# Shaping a minibinder for N-alpha-acetyltransferase 20

Our target is N-alpha-acetyltransferase 20, the catalytic subunit of the NatB complex, which acetylates protein N-termini. The site combines a hydrophobic patch, a stretch of beta sheet and a tyrosine-bearing loop.

Here is the target: MTTLRPFTCDDLFKFNNVNFDPLTETYGLSFYTQYLAKWPEYFQLAESPSGQIMGYIMGKVEGHLDNWHGHVTALTVSPDYRRLGLAALLMSFLEDISEKKRAYFVDLFVRKSNQVAINMYTNLGYIIYRTILEYYSGDQDEDAYDMRKALSRDVNKKSVIPYTQPITMRELRRQMRHDH

And here is our starting binder, 73 residues long: GAEEMLQEILDFVKELPDEELSIATPLAAAFSMANGGDDVFVHNVNAYVNDGDKKGLIKFIQKMLDKEKEANQ

Modelled complex:
Amino acid sequence: MTTLRPFTCDDLFKFNNVNFDPLTETYGLSFYTQYLAKWPEYFQLAESPSGQIMGYIMGKVEGHLDNWHGHVTALTVSPDYRRLGLAALLMSFLEDISEKKRAYFVDLFVRKSNQVAINMYTNLGYIIYRTILEYYSGDQDEDAYDMRKALSRDVNKKSVIPYTQPITMRELRRQMRHDH
Amino acid sequence: GAEEMLQEILDFVKELPDEELSIATPLAAAFSMANGGDDVFVHNVNAYVNDGDKKGLIKFIQKMLDKEKEANQ
Repeated sequence: MTTLRPFTCDDLFKFNNVNFDPLTETYGLSFYTQYLAKWPEYFQLAESPSGQIMGYIMGKVEGHLDNWHGHVTALTVSPDYRRLGLAALLMSFLEDISEKKRAYFVDLFVRKSNQVAINMYTNLGYIIYRTILEYYSGDQDEDAYDMRKALSRDVNKKSVIPYTQPITMRELRRQMRHDH
Repeated sequence: GAEEMLQEILDFVKELPDEELSIATPLAAAFSMANGGDDVFVHNVNAYVNDGDKKGLIKFIQKMLDKEKEANQ
């Protein structure tokens, strides 16, 4: 039976054939756990009965007022374990934590060209909220879709009314800053 | 600082077995948190990881390292 459990610093050392000694000698383990320590309930590992890492989700909660929301920072399923419904399971866990945190919605970013992932998120109830220009860097930069799913706190579904104007990375970074 | 961390991540990723590329994302998250919590780096790394594109990931981290080196001049 597949199990979900918190992702911890020790899990870094469970990747086979990976030598972490150079990284841990330079920066210590506490450096690598800083992200995990801030949102520990948002980091979940899917583990096989034999202890193999099947995939993980990393997320957070952020924002102010009616922009208080859960965010998927990373979702990865190992190629060896795809087509088992693990992505949906990991997403459901993050959504449940976000409900408990009284978030209004969950959002994520996906490459505009990634039709497989877009279809998967659409089937999970996400909609394309907006386009972020040149979010992904490469030989040629690529736009992202910002996809959202309203949670129960958003009674009027205000958070998922699509924003028709594409935004730039400069505008996105300005919005991501906390004005206190 | 950020330059040294990016160099360490780059060197580490170059030596990763292709089947273990997914570890790069937690490392990118640690880097992001140490340098202001900006998820753009993490999202880019995770996209390359999910594509299984080690060469692209190396190029991306190298690009970020080069930008950091220019900023430190």

Every structure and outcome we discuss is a computer's prediction, with no laboratory measurement behind it.

Binder helices 1 and 2 cover the patch around target F20 and F31, while helix 3 runs past the target's H71–T76 strand and Y135–S137 loop. Each variant mutates the binder, starting from the best design so far, and is compared with that design.

## The patch and the strand

We begin with L27A, Y48S and N50E, which are predicted to be very damaging. No reliable pose emerges, so we can only list what is at risk: L27's packing against target L23 and Y32, and hydrogen bonds from binder Y48 to target S137 and from binder N50 to target L75 and T76.

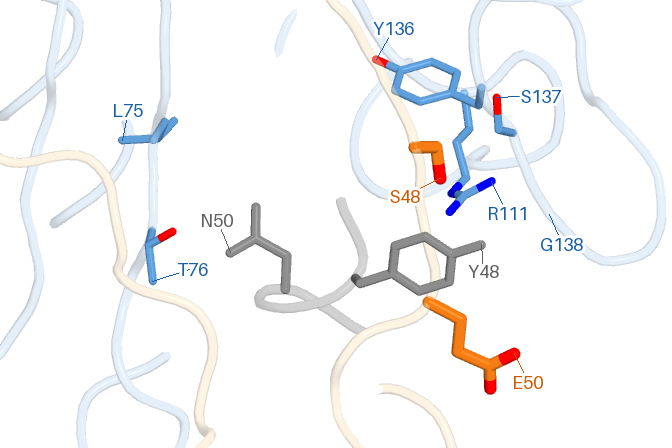
N50E and Y48S are overlaid on the earlier pose, with old side chains gray, new ones orange, and target residues including L75, T76 and S137 blue. These views use one predicted model apiece and draw its polar contacts as dashes; the discussion ignores those that don't recur across predictions.

E4D, S22D and A47G are expected to reduce affinity. Binder D22 keeps its backbone bond to target Y56, but glycine gives up alanine's contact with target Y136, and binder D51 loses its salt bridge to target R111.

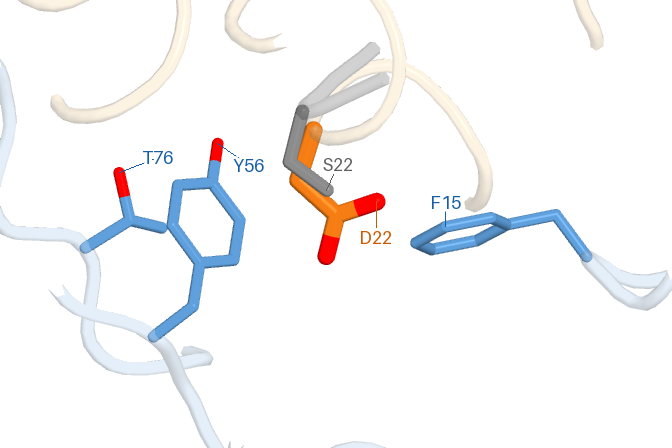
S22D appears with target F15, Y56 and T76.

Pairing S22H with H43D brings a large predicted loss. Position 22 again keeps its backbone bond. Binder H43 nestles among target H71, T73, F109 and Y135, whereas aspartate reaches only Y135, suggesting that this pocket prefers a ring.

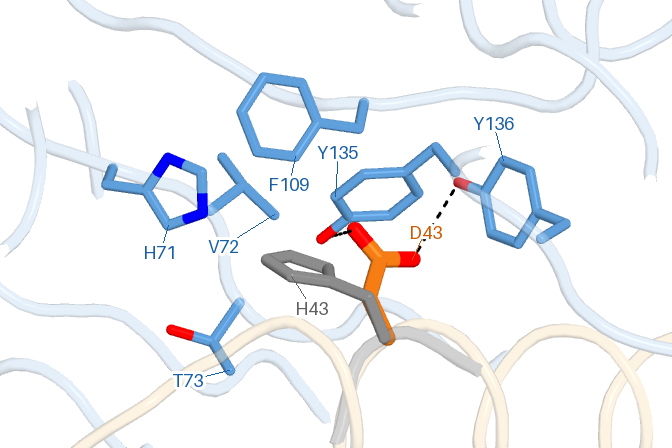
H43D is shown among target H71, T73, F109 and Y135.

With G1A, F12L and P17L, predicted binding is weaker. In helix 1, binder F12 spans target V18, F20 and L23; the smaller leucine retains only V18. A new backbone bond from binder A1 to target Y27 apparently cannot compensate.

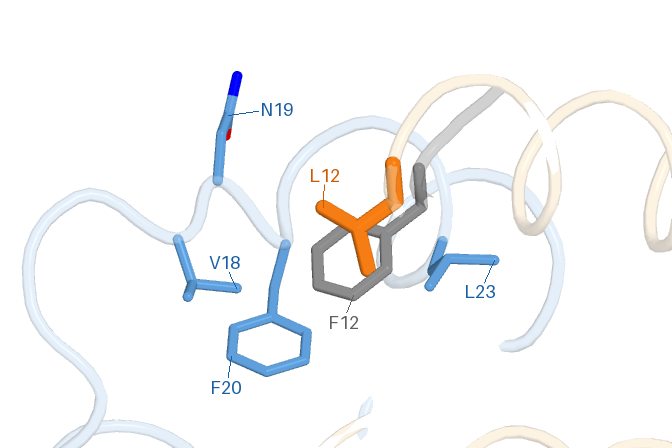
F12L is drawn beside target V18, F20 and L23.

Now take D39Y, H43M and A47L, all in helix 3: they are predicted to be very harmful. The binder's placement becomes uncertain. Removing both the charge that pairs with target K60 and the histidine ring may contribute.

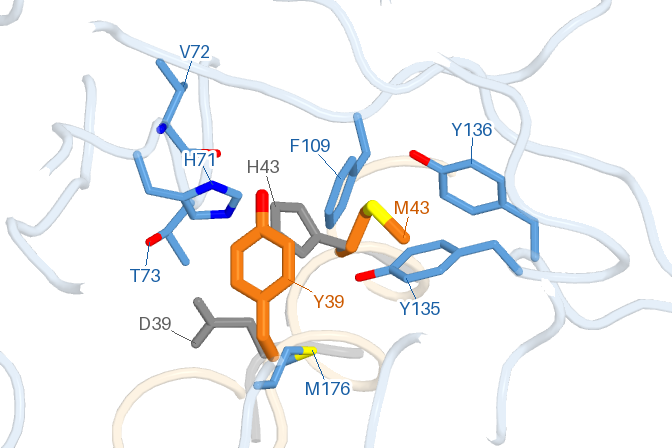
H43M and D39Y are superimposed on the earlier pose near target H71, T73 and Y135.

## Around the start of helix 3

D38A with A47L is expected to reduce affinity sharply. The binder's loop loses its salt bridge to target R173. Leucine keeps target Y136 and adds R111, so extra contact alone is no guarantee of improvement.

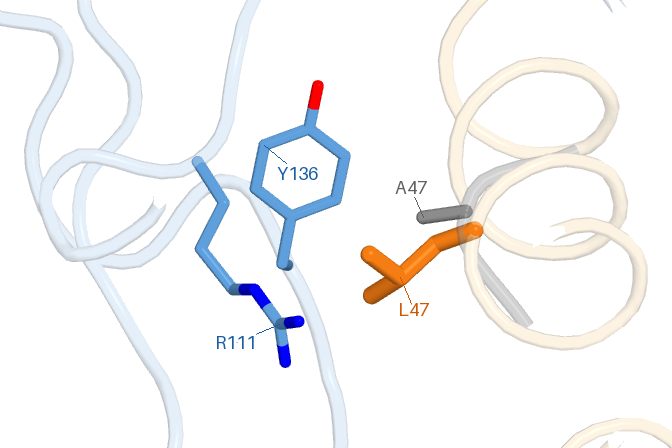
A47L appears beside target R111 and Y136.

For L27N and D38K, predicted binding is much weaker, with no dependable pose. Chemistry offers two possible reasons: a polar amide replaces leucine on the hydrophobic patch, and a positive charge replaces the partner of target R173.

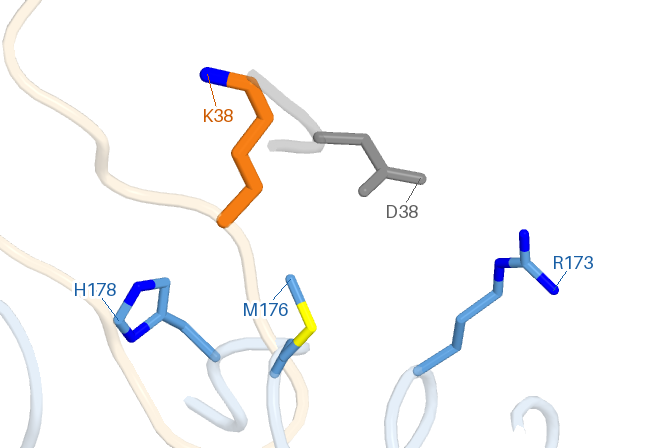
D38K is overlaid on the earlier pose near target R173, M176 and H178.

A30G and D39E are predicted to be tolerated, leaving binding about unchanged. Glutamate preserves the bridge to target K60 and adds hydrogen bonds to target H71 and T73, while glycine loosens packing against target Y32. These effects may cancel, and we keep the starting design.

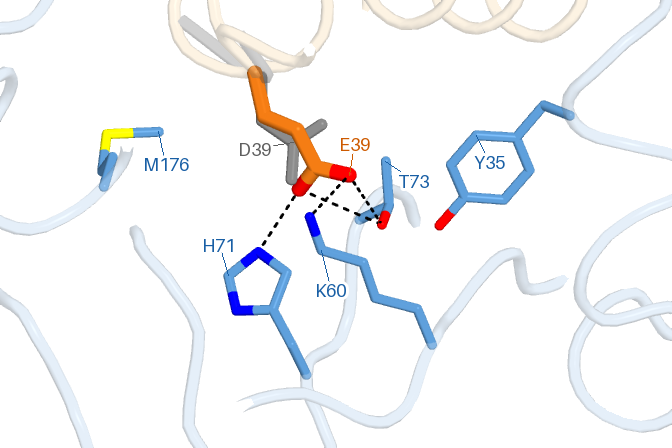
D39E is shown with target K60, H71 and T73.

A34G and V40H are expected to enhance affinity. Glycine only grazes target F31, where alanine packed. Histidine, like valine, rests against target Y135 and M169, but it also hydrogen-bonds to the Y135 backbone, a plausible source of the gain. We carry both mutations forward.

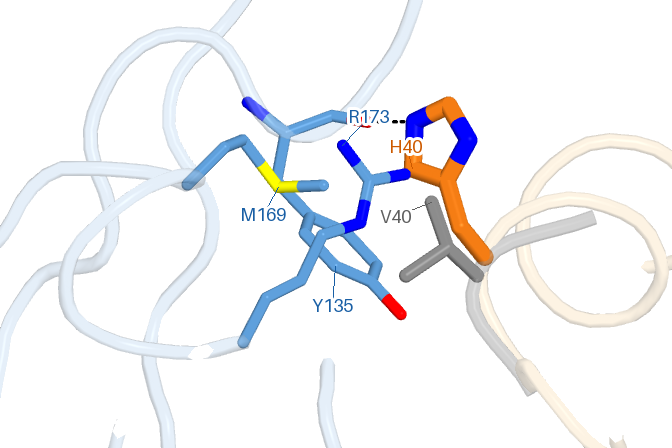
V40H appears with target Y135, M169 and R173.

## The target's tyrosine loop and the binder's flanks

E8Q with A47L gives a large predicted loss and no trustworthy pose. Beforehand, binder E8 bonds to target T26 and binder A47 sits against target Y136. Every variant containing A47L fares badly, hinting at limited room, though the mutation never appears alone.

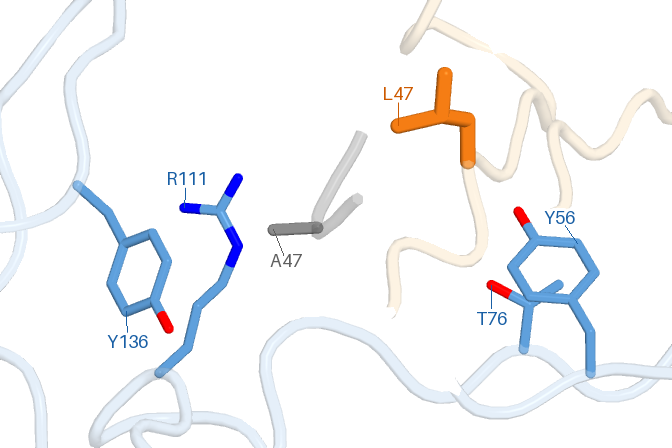
A47L is placed on the earlier pose beside target R111 and Y136.

L16S and Y48N are predicted to be very damaging, and the binder cannot be placed reliably. Both side chains shrink, perhaps forfeiting leucine's packing on target V18 and tyrosine's reach to the target S137 backbone.

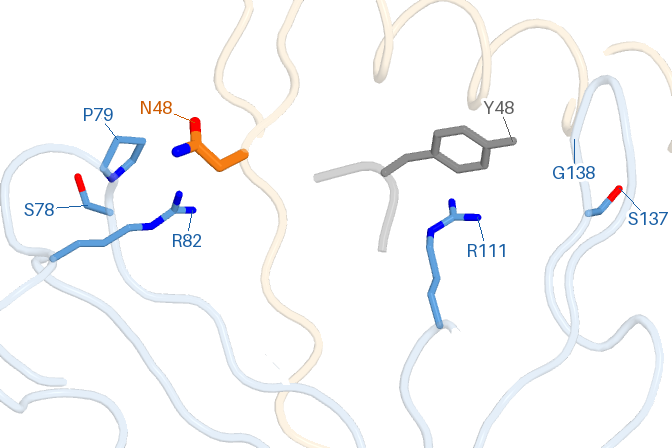
Y48N is superimposed on the earlier pose near target R111, S137 and G138.

With V42N and N44I, predicted binding is far weaker. Binder position 42 trades packing on target T73 for a bond to its backbone. Isoleucine still touches target Y136, but its hydrocarbon side chain cannot reproduce asparagine's hydrogen bonds to the backbone of target Y135 and S137.

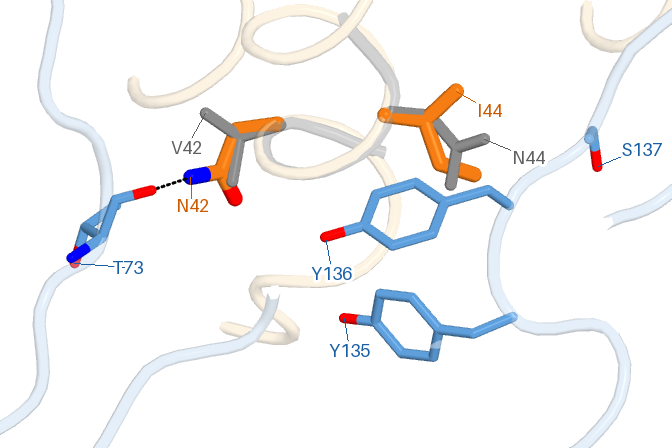
N44I and V42N are drawn with target T73, Y135, Y136 and S137.

E20Q and H40V are predicted to be harmful. Glutamine exchanges contact with target F15 for target N16. Restoring valine removes the bond to the target Y135 backbone, which supports our reading of histidine without isolating its effect.

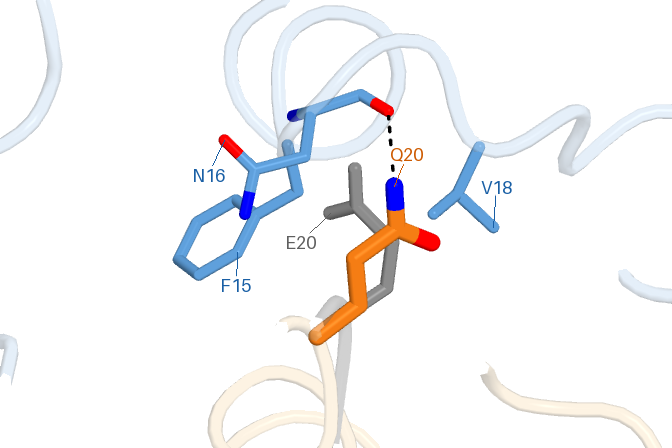
E20Q appears beside target F15, N16 and V18.

M5L, T25I and N44Q bring a predicted loss. Glutamine preserves asparagine's bonds to the target loop, so the cause may lie elsewhere: binder position 5 loses target F31, and position 25 loses its hydrogen bond to target Y56.

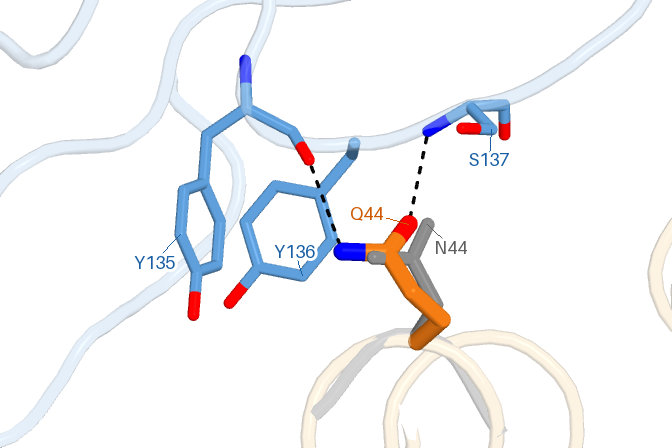
N44Q is shown with target Y135, Y136 and S137.

Combining M5V with N44I is expected to reduce affinity. Valine keeps target Y27 but loses F31, and isoleucine again gives up the hydrogen bonds to the target loop.

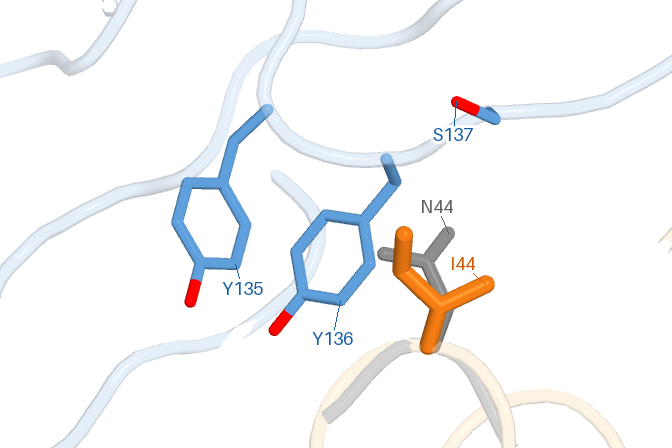
N44I is drawn against target Y135, Y136 and S137.

## Where helices 2 and 3 meet the sheet

P17R, N46T and V49G are predicted to be advantageous. Yet threonine keeps only the packing on target A74, dropping bonds to target L75 and T76, and neither binder R17 nor G49 makes a lasting contact. These local changes do not explain the gain. The pose shifts, however, bringing binder I23 against target I53 and G55, so helix 2 may sit better. All three mutations go forward.

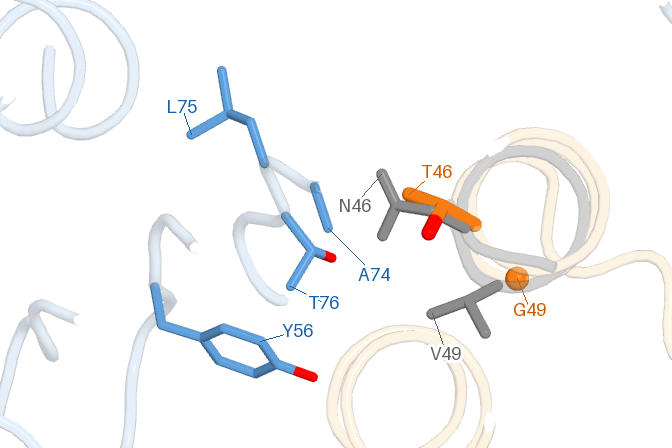
N46T and V49G appear with target Y56, A74, L75 and T76.

E4Q and L27F produce a large predicted loss, leaving no reliable pose. Binder E4 only brushes target Y27, but in the best design so far, binder L27 is surrounded by target L12, F15, F20, F31 and F43. Phenylalanine may simply not fit.

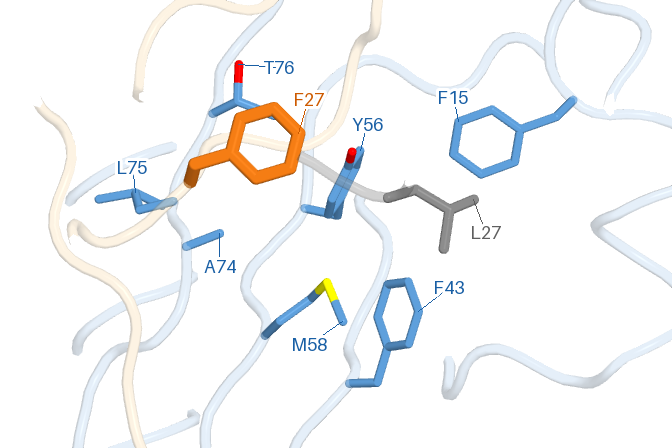
L27F is overlaid on the earlier pose near target F15, F43, Y56 and M58.

## The whole interface

Our best design overall carries P17R, A34G, V40H, N46T and V49G, and its predicted binding is much stronger than at the start, with a confidently modelled interface.

Its sequence is: GAEEMLQEILDFVKELRDEELSIATPLAAAFSMGNGGDDHFVHNVTAYGNDGDKKGLIKFIQKMLDKEKEANQ

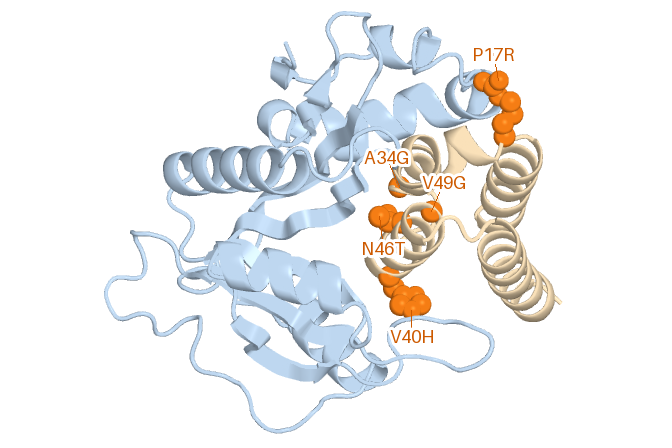
The complex shows the target in pale blue and the binder in pale orange, with side chains changed from the start as orange spheres.

So what does this target want? Because mutations always come in groups here, advice on single positions is inference. On the hydrophobic patch, the predictions favor methionine at binder position 5, aromatic rings at 12 and 31, and aliphatic side chains at 23 and 27. Leucine suits 27: variants with smaller, polar or aromatic replacements all fare much worse.

Along the strand and tyrosine loop, they favor binder side chains that offer hydrogen bonds, often to the target's backbone: histidines at 40 and 43, asparagines at 44 and 50, and tyrosine at 48. Between these, compact threonine at 46 and alanine at 47 supply packing. Acidic binder residues at 39 and 51 pair with target K60 and R111.

The predictions argue against stripping the acid from binder position 38, removing the ring at 43, putting a hydrophobic side chain at 44, or enlarging 47 to leucine.